Substitutions in a minibinder against a bacterial anti-sigma factor antagonist

The target is a bacterial anti-sigma factor antagonist with the sequence: MPVTCKEEARRLTALVDGELDHHGAKAVMEELDRRIDQAQPRQLTLDLSGLSFTDSSGIAVLLRAQRRMAQVQGAMTVVNTPPQAGRVFQAAGLERLIRFE

The starting minibinder has the sequence: QKLLSEMNDEEVKAFARDLVKVEAEDGGKLVPDTSFEIFFKQAIKEEEKKGENPPLLENFKKALKYYKEEFKKEKAAQEAAQ

The predicted pose of the binder on its target:
């Protein structure tokens, strides 16, 4: 499983492991959609500490997750972004809309 | 990885096309107000308010323009395949 989720008190933490490339991003988006629909969380923490590589597919995951959280009246924070992923996200200007800690 | 503010026109177009392909290939709905379209619109509003980075603002506008053009092409292709 490229993403492992833990839910506690209306907080969902998703740990992404491996690559957020074309294939991995699809799996992550499907699981996040499922878990967000089920839990209706107030907070999603997307933990990227296990992420080894990403490209434009990772940008799609973050933006979709952000939109899903807005739709359920919740908030999203991305934590532990590795340097390579950080450069990809920064290049696209994602910090304009997404909270990174 | 090249910053959006530093991309030339062809690079911005390629960036936008890649985002449309990602949205379409992962089973994403090609409907109005996709996540990428919303992002570009909001980023444009924020940069206009700041007034601090004209090259970035210009390339957000180009990215939105090219994204919408590529989105229309991709949506037509999906409908033709039905």
């Amino acid at each position: 499983m490229p993403v492992t989720c833990k839910e506690e008190a209306r907080r969902l933490t998703a740990l992404v492991d491996g690559e957020l490339d074309h294939h991995g991003a699809k799996a992550v988006m499907e699981e996040l959609d499922r878990r967000i629909d089920q839990a209706q969380p107030r907070q999603l923490t997307l933990d990227l500490s296990g992420l080894s590589f990403t490209d434009s597919s990772g940008i799609a995951v973050l933006l979709r997750a952000q939109r899903r959280m807005a739709q359920v009246q919740g908030a999203m924070t991305v934590v532990n972004t590795p340097p390579q992923a950080g450069r990809v996200f920064q290049a696209a200007g994602l910090e304009r809309l997404i909270r990174f800690e | 990885q090249k910053l959006l503010s530093e991309m030339n026109d062809e690079e911005v177009k390629a960036f936008a096309r890649d985002l449309v392909k990602v949205e379409a290939e992962d089973g994403g709905k090609l409907v109005p107000d996709t996540s990428f379209e919303i992002f570009f619109k909001q980023a444009i509003k924020e940069e206009e308010k700041k007034g601090e980075n004209p090259p970035l603002l210009e390339n957000f506008k180009k990215a939105l323009k090219y994204y919408k053009e590529e989105f229309k092409k991709e949506k037509a292709a999906q409908e033709a395949a039905q």

All structures and changes in binding are predicted by a computational model, not measured.

Round 1 changes Glu47 to Ile in the binder's second helix, and the variant ranks lower than the starting design. Glu47 forms a salt bridge with target Arg96, which an uncharged side chain cannot do. That loss is a plausible cause, although the variant cannot be placed reliably on the target.

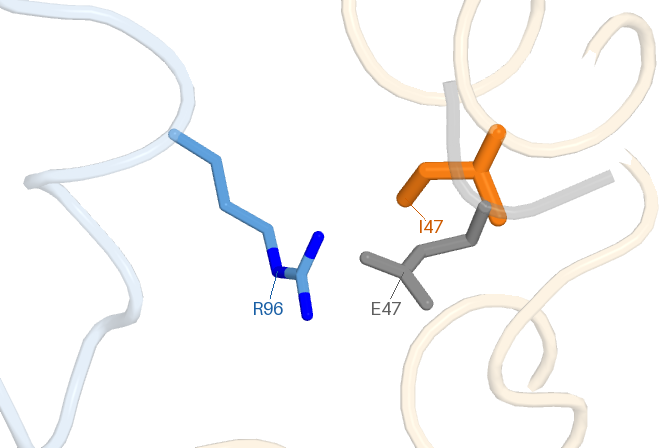
Glu47 to Ile beside target Arg96, with the old side chain in gray, the new one in orange and the target in blue. In every panel, a dashed line is a polar contact in that particular model; the text goes by what most predictions agree on, which may be fewer bonds.

Round 2 changes Asp26 to Ile in the first helix. The variant ranks far higher and becomes the running best. Asp26 only grazes target His22 and Lys26, whereas Ile26 rests against target Ala25, Lys26, Met29 and Ser57. This helical surface offers mostly nonpolar contact, which probably suits a hydrocarbon side chain better than a carboxylate.

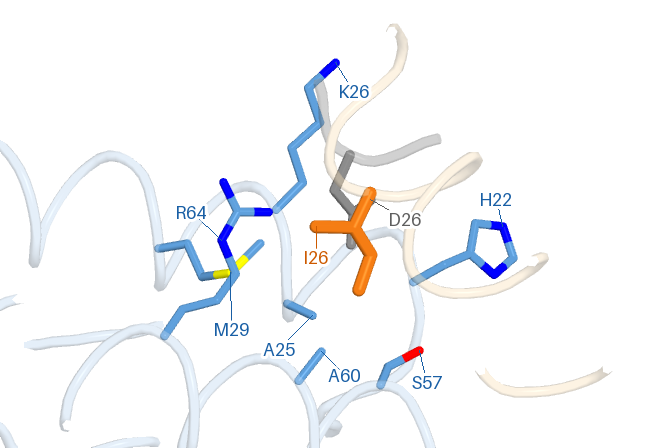
Asp26 to Ile, with target residues including Ala25, Lys26, Met29 and Ser57.

In round 3, Leu19 to Thr in the first helix leaves the ranking about level and is not kept. A light touch on target Ser56 disappears, as does the contact of binder Ser35 with target Arg64, suggesting that neither contributes much.

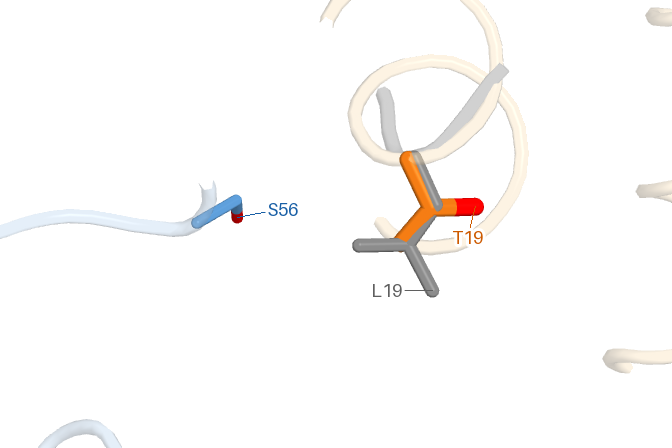
Leu19 to Thr beside target Ser56.

Round 4 combines Gln1 to Ser at the N terminus with Glu25 to Gln in the first helix, and the pair underperforms in silico. Gln1 lies against target Arg87 and Val88, and Glu25 against target His22, while both replacements make only marginal contact. Looser packing at either site could be responsible.

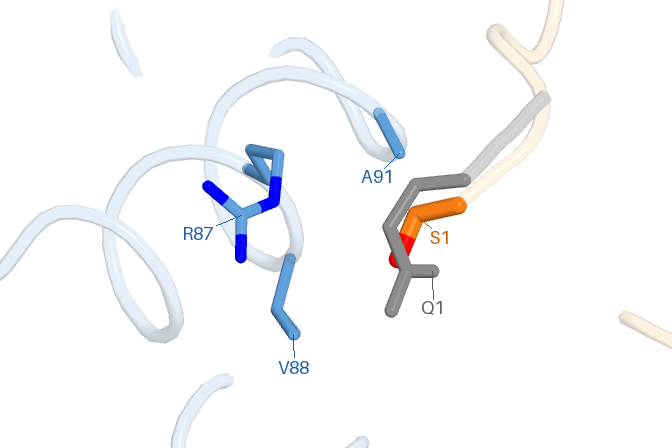
Gln1 to Ser near target Arg87, Val88 and Ala91.

Round 5 pairs Ile26 to Trp with Thr34 to Glu, in the loop before the second helix, and the result is far inferior by the score. Trp26 leaves target Ala25 and Ser57 and reaches Ala60, Val61 and Arg64. Binder Ser35 loses target Leu63 and Arg64, and binder Phe36 loses target Ile59. Position 34 only brushes target Arg67 in either form. The bulky indole may disturb neighboring packing, but the two substitutions are not tested apart.

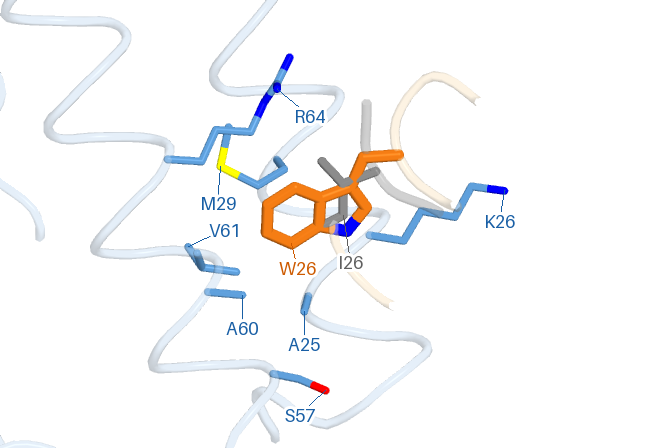
Ile26 to Trp, with the old binder laid onto the new pose, near target Lys26, Met29, Ala60, Val61 and Arg64.

With Glu23 to Trp in the first helix, the round 6 variant is far less likely to bind, by the model. A salt bridge to target Arg64 gives way to packing against Met29 and Arg64. The backbone of binder Asp33 also loses its hydrogen bond to target Arg67, and binder Ser35 parts from Arg64. The ring's contacts appear to be a poor exchange for these interactions.

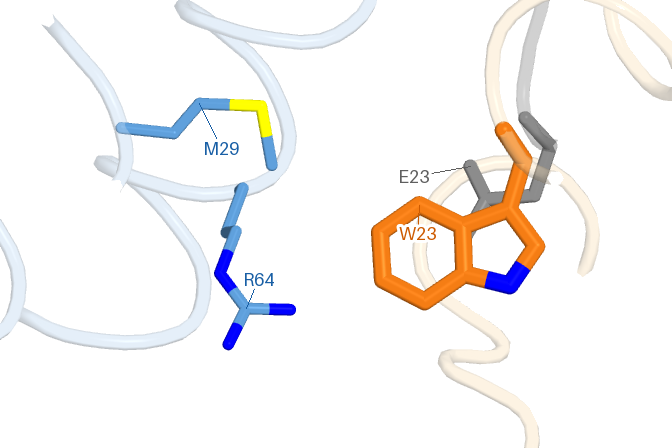
Glu23 to Trp beside target Met29 and Arg64.

Round 7 changes Ser35 to Gln in the second helix and ranks about the same, so serine stays. Glutamine keeps the contact with target Leu63 but not the one with Arg64, which again seems dispensable for this residue.

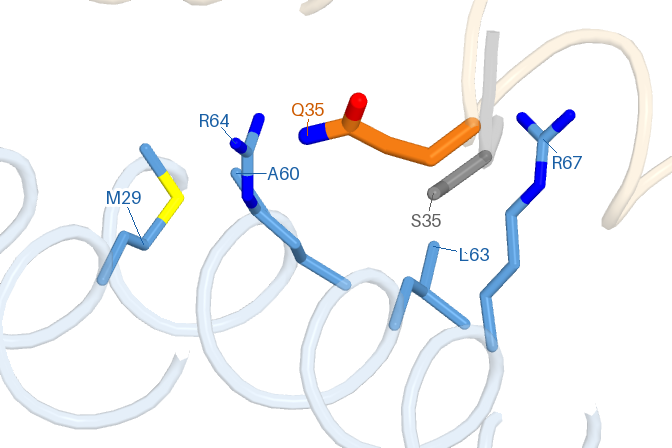
Ser35 to Gln among target Met29, Ala60, Leu63, Arg64 and Arg67.

Round 8 introduces Glu25 to Lys and, in the second helix, Glu46 to Arg. The pair outperforms the running best in silico, and both are carried forward. Lys25 lies against target His22 as the glutamate did. Glu46 has no stable partner on the target, whereas Arg46 hydrogen-bonds to the backbone of target Arg96 and packs against Arg96 and Leu97. These gains may outweigh the repulsion between the two arginines, although the charge reversal at position 25 could also contribute.

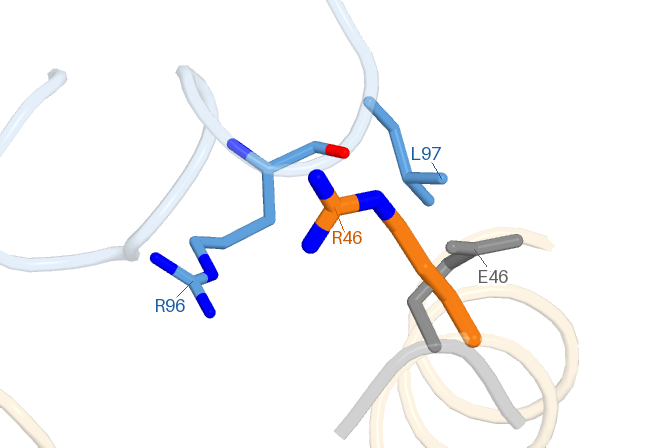
Glu46 to Arg beside target Arg96 and Leu97.

In round 9, Ile26 to Tyr ranks far lower. Tyrosine keeps most of the isoleucine's partners, trades target His22 for Ala60 and adds a hydrogen bond to target Ser57. The contacts alone do not explain the drop, but a large, flat ring may fit this surface poorly.

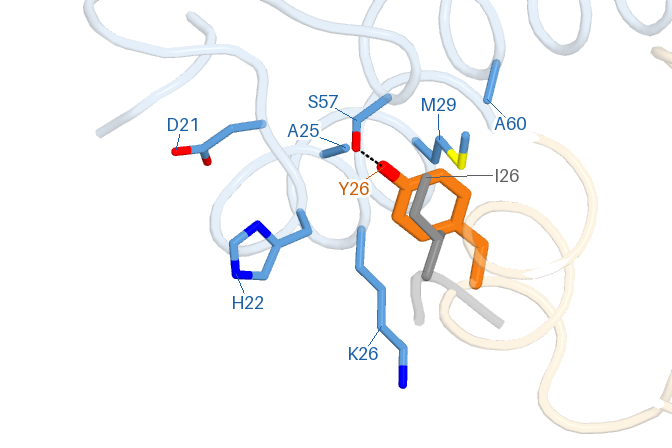
Ile26 to Tyr, with target residues including His22, Ala25, Lys26, Met29, Ser57 and Ala60.

Round 10 combines Glu23 to Gln with Phe39 to Leu in the second helix, and the variant underperforms in silico by a wide margin. Glu23 is only at the edge of contact with target Arg64 in the running best, and Gln23 has no stable contact. Leu39 keeps target Leu63 and gains Gln66, but gives up Leu94 and Leu97. Binder Leu3 and Leu19 gain contacts, while Ile26, Ser35 and Phe36 lose some. Poorer coverage of the target's leucines, the missing negative charge, or both could account for the result.

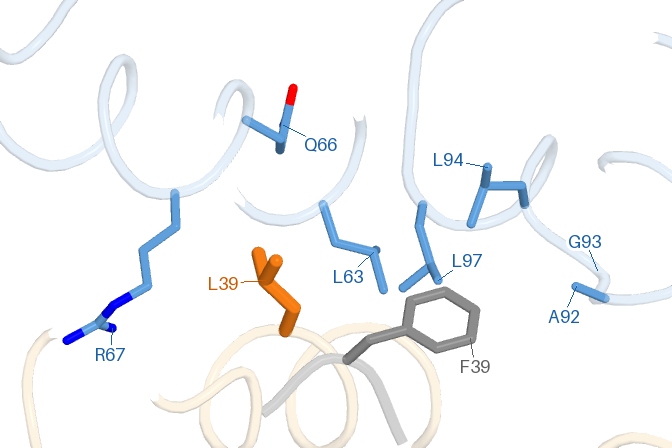
Phe39 to Leu, with target residues including Leu63, Gln66, Leu94 and Leu97.

Glu23 to Arg, in round 11, is far inferior by the score. Arg23 finds no lasting contact with the target, and binder Phe36 separates from target Ile59. Since every replacement of Glu23 removes its negative charge, attraction to target Arg64 may matter even without close contact.

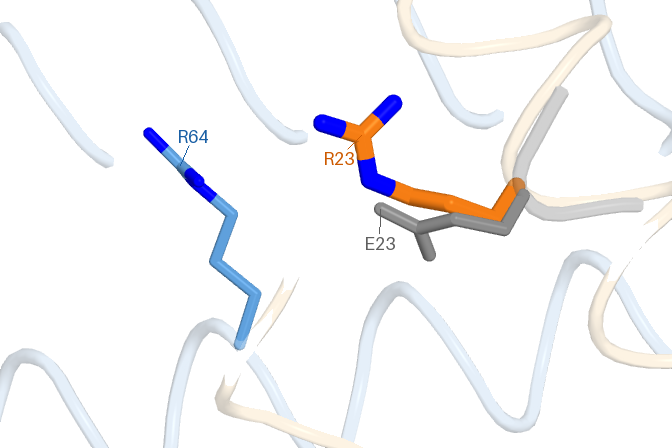
Glu23 to Arg near target Arg64.

Round 12 changes Ser35 to Met, making the design far less likely to bind, by the model. Methionine adds target Ala60 and Arg64 to the existing Leu63 contact, but binder Val22 loses target Ser57 and binder Ile26 loses target Ala25. Length alone is an unlikely cause, because glutamine is tolerated here. Methionine's extra packing may instead come at the expense of the first helix.

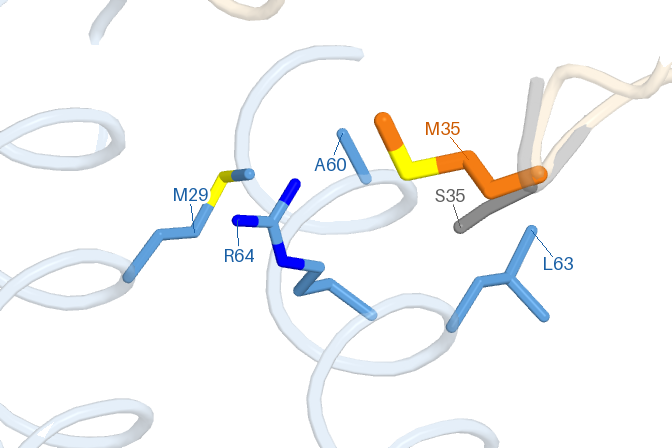
Ser35 to Met among target Met29, Ala60, Leu63 and Arg64.

Round 13 joins Arg46 to Val with Phe60 to Met in the third helix, and the variant ranks lower. Val46 cannot make the side-chain hydrogen bond to the backbone of target Arg96 and scarcely reaches Leu97. Phe60 lies against Arg96, which Met60 only skims. Both substitutions loosen contact with the same arginine, so their effects cannot be separated.

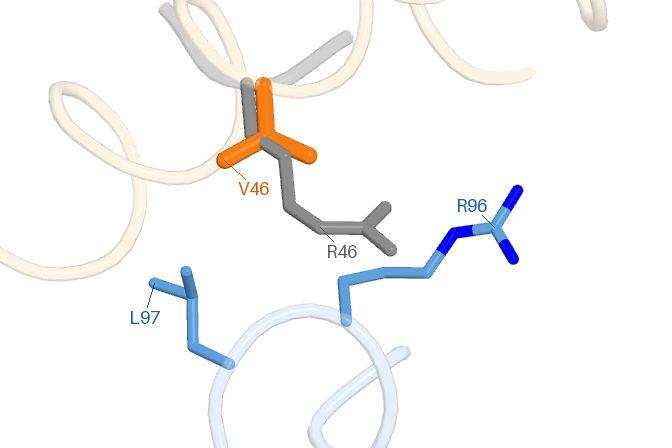
Arg46 to Val beside target Arg96 and Leu97.

In round 14, Phe39 to Tyr greatly underperforms in silico. The ring still meets target Leu63, Leu94 and Leu97, and it gains a hydrogen bond to the backbone of target Ala92. Contacts shift elsewhere: binder Leu3 moves from target Gln90 to Ala91, binder Leu19 and Ile26 reach target Ala60, Ile26 leaves target Ser57, and binder Ser35 leaves target Leu63. Accommodating a hydroxyl in this nonpolar patch may cost more than the hydrogen bond returns.

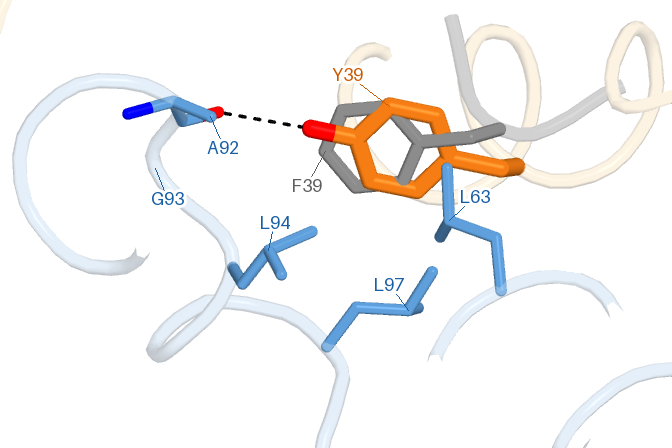
Phe39 to Tyr among target Leu63, Ala92, Gly93, Leu94 and Leu97.

Round 15 changes Ile26 to Val, which is inferior by the score. Valine retains target His22 and Lys26 but loses Ala25, Met29 and Ser57. Although similarly branched and nonpolar, it is one carbon smaller and apparently too short to span the patch.

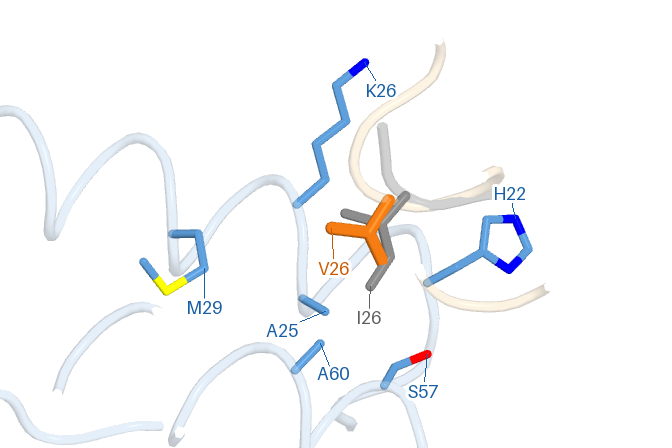
Ile26 to Val among target His22, Ala25, Lys26, Met29, Ser57 and Ala60.

Round 16 changes Val22 to Thr in the first helix. The variant is more likely to bind, by the model, and becomes the running best. Both side chains sit against target Ser56 and Ser57, so no new contact explains the gain. Threonine has nearly the shape of valine, and its hydroxyl may be better suited to the polar serines.

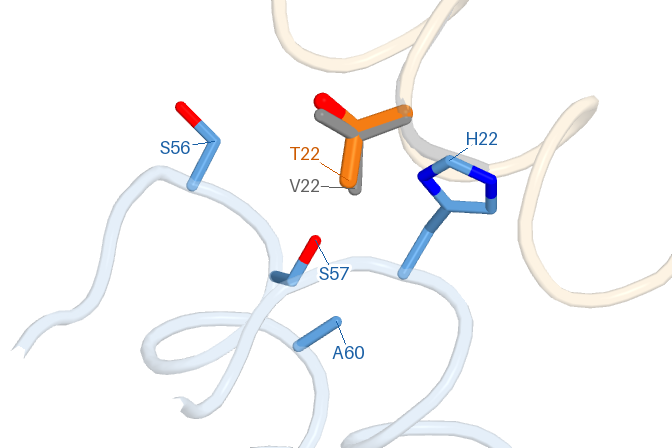
Val22 to Thr near target His22, Ser56, Ser57 and Ala60.

In round 17, Gln42 to Ala in the second helix is comparable by the score and is not adopted. Either residue only grazes target Leu97, consistent with a peripheral role.

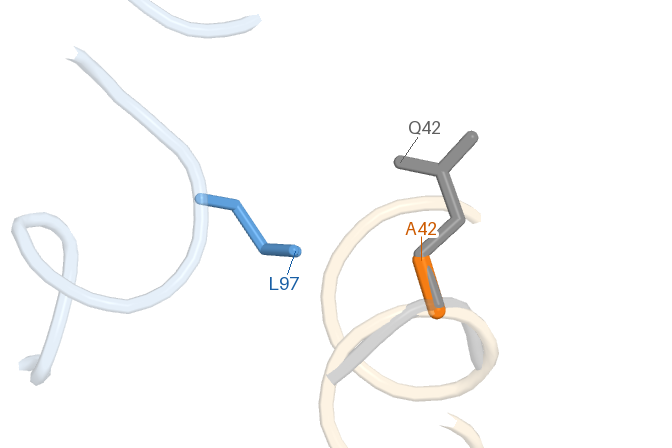
Gln42 to Ala beside target Leu97.

The best design overall is the round 16 variant, which carries Val22 to Thr, Glu25 to Lys, Asp26 to Ile and Glu46 to Arg. It ranks far higher than the starting design, and its interface is predicted with confidence.

Its sequence is: QKLLSEMNDEEVKAFARDLVKTEAKIGGKLVPDTSFEIFFKQAIKREEKKGENPPLLENFKKALKYYKEEFKKEKAAQEAAQ

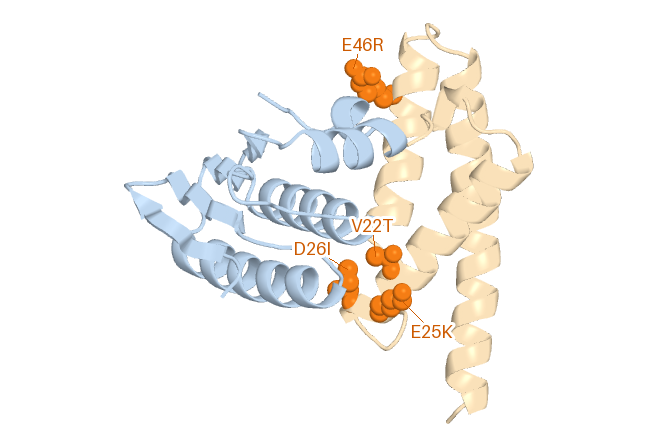
The whole final complex, with the target in pale blue, the binder in pale orange and the side chains that differ from the start as orange spheres.

The predictions favor a binder that covers the target's nonpolar patches with closely fitting side chains. Binder Ile26 suits the surface around target Ala25 and Met29 better than an acidic, smaller or aromatic residue. Binder Phe39 covers target Leu63, Leu94 and Leu97, while binder Phe36, which is not varied, covers target Ile59, Ala60 and Leu63.

Around this core, the model prefers polar residues matched to their neighbors: Thr22 beside target Ser56 and Ser57, Glu23 near target Arg64 and, less certainly, Glu47 paired with target Arg96. Binder Arg46 and Phe60 against that same arginine, Lys25 by target His22 and Gln1 by target Arg87 and Val88 are supported only by paired substitutions. Binder positions 19 and 42 tolerate the smaller residues tried. The predictions argue against removing the acid at position 23, placing a ring at 26, using methionine at 35 or adding a hydroxyl at 39, even where the new side chain makes additional contacts of its own.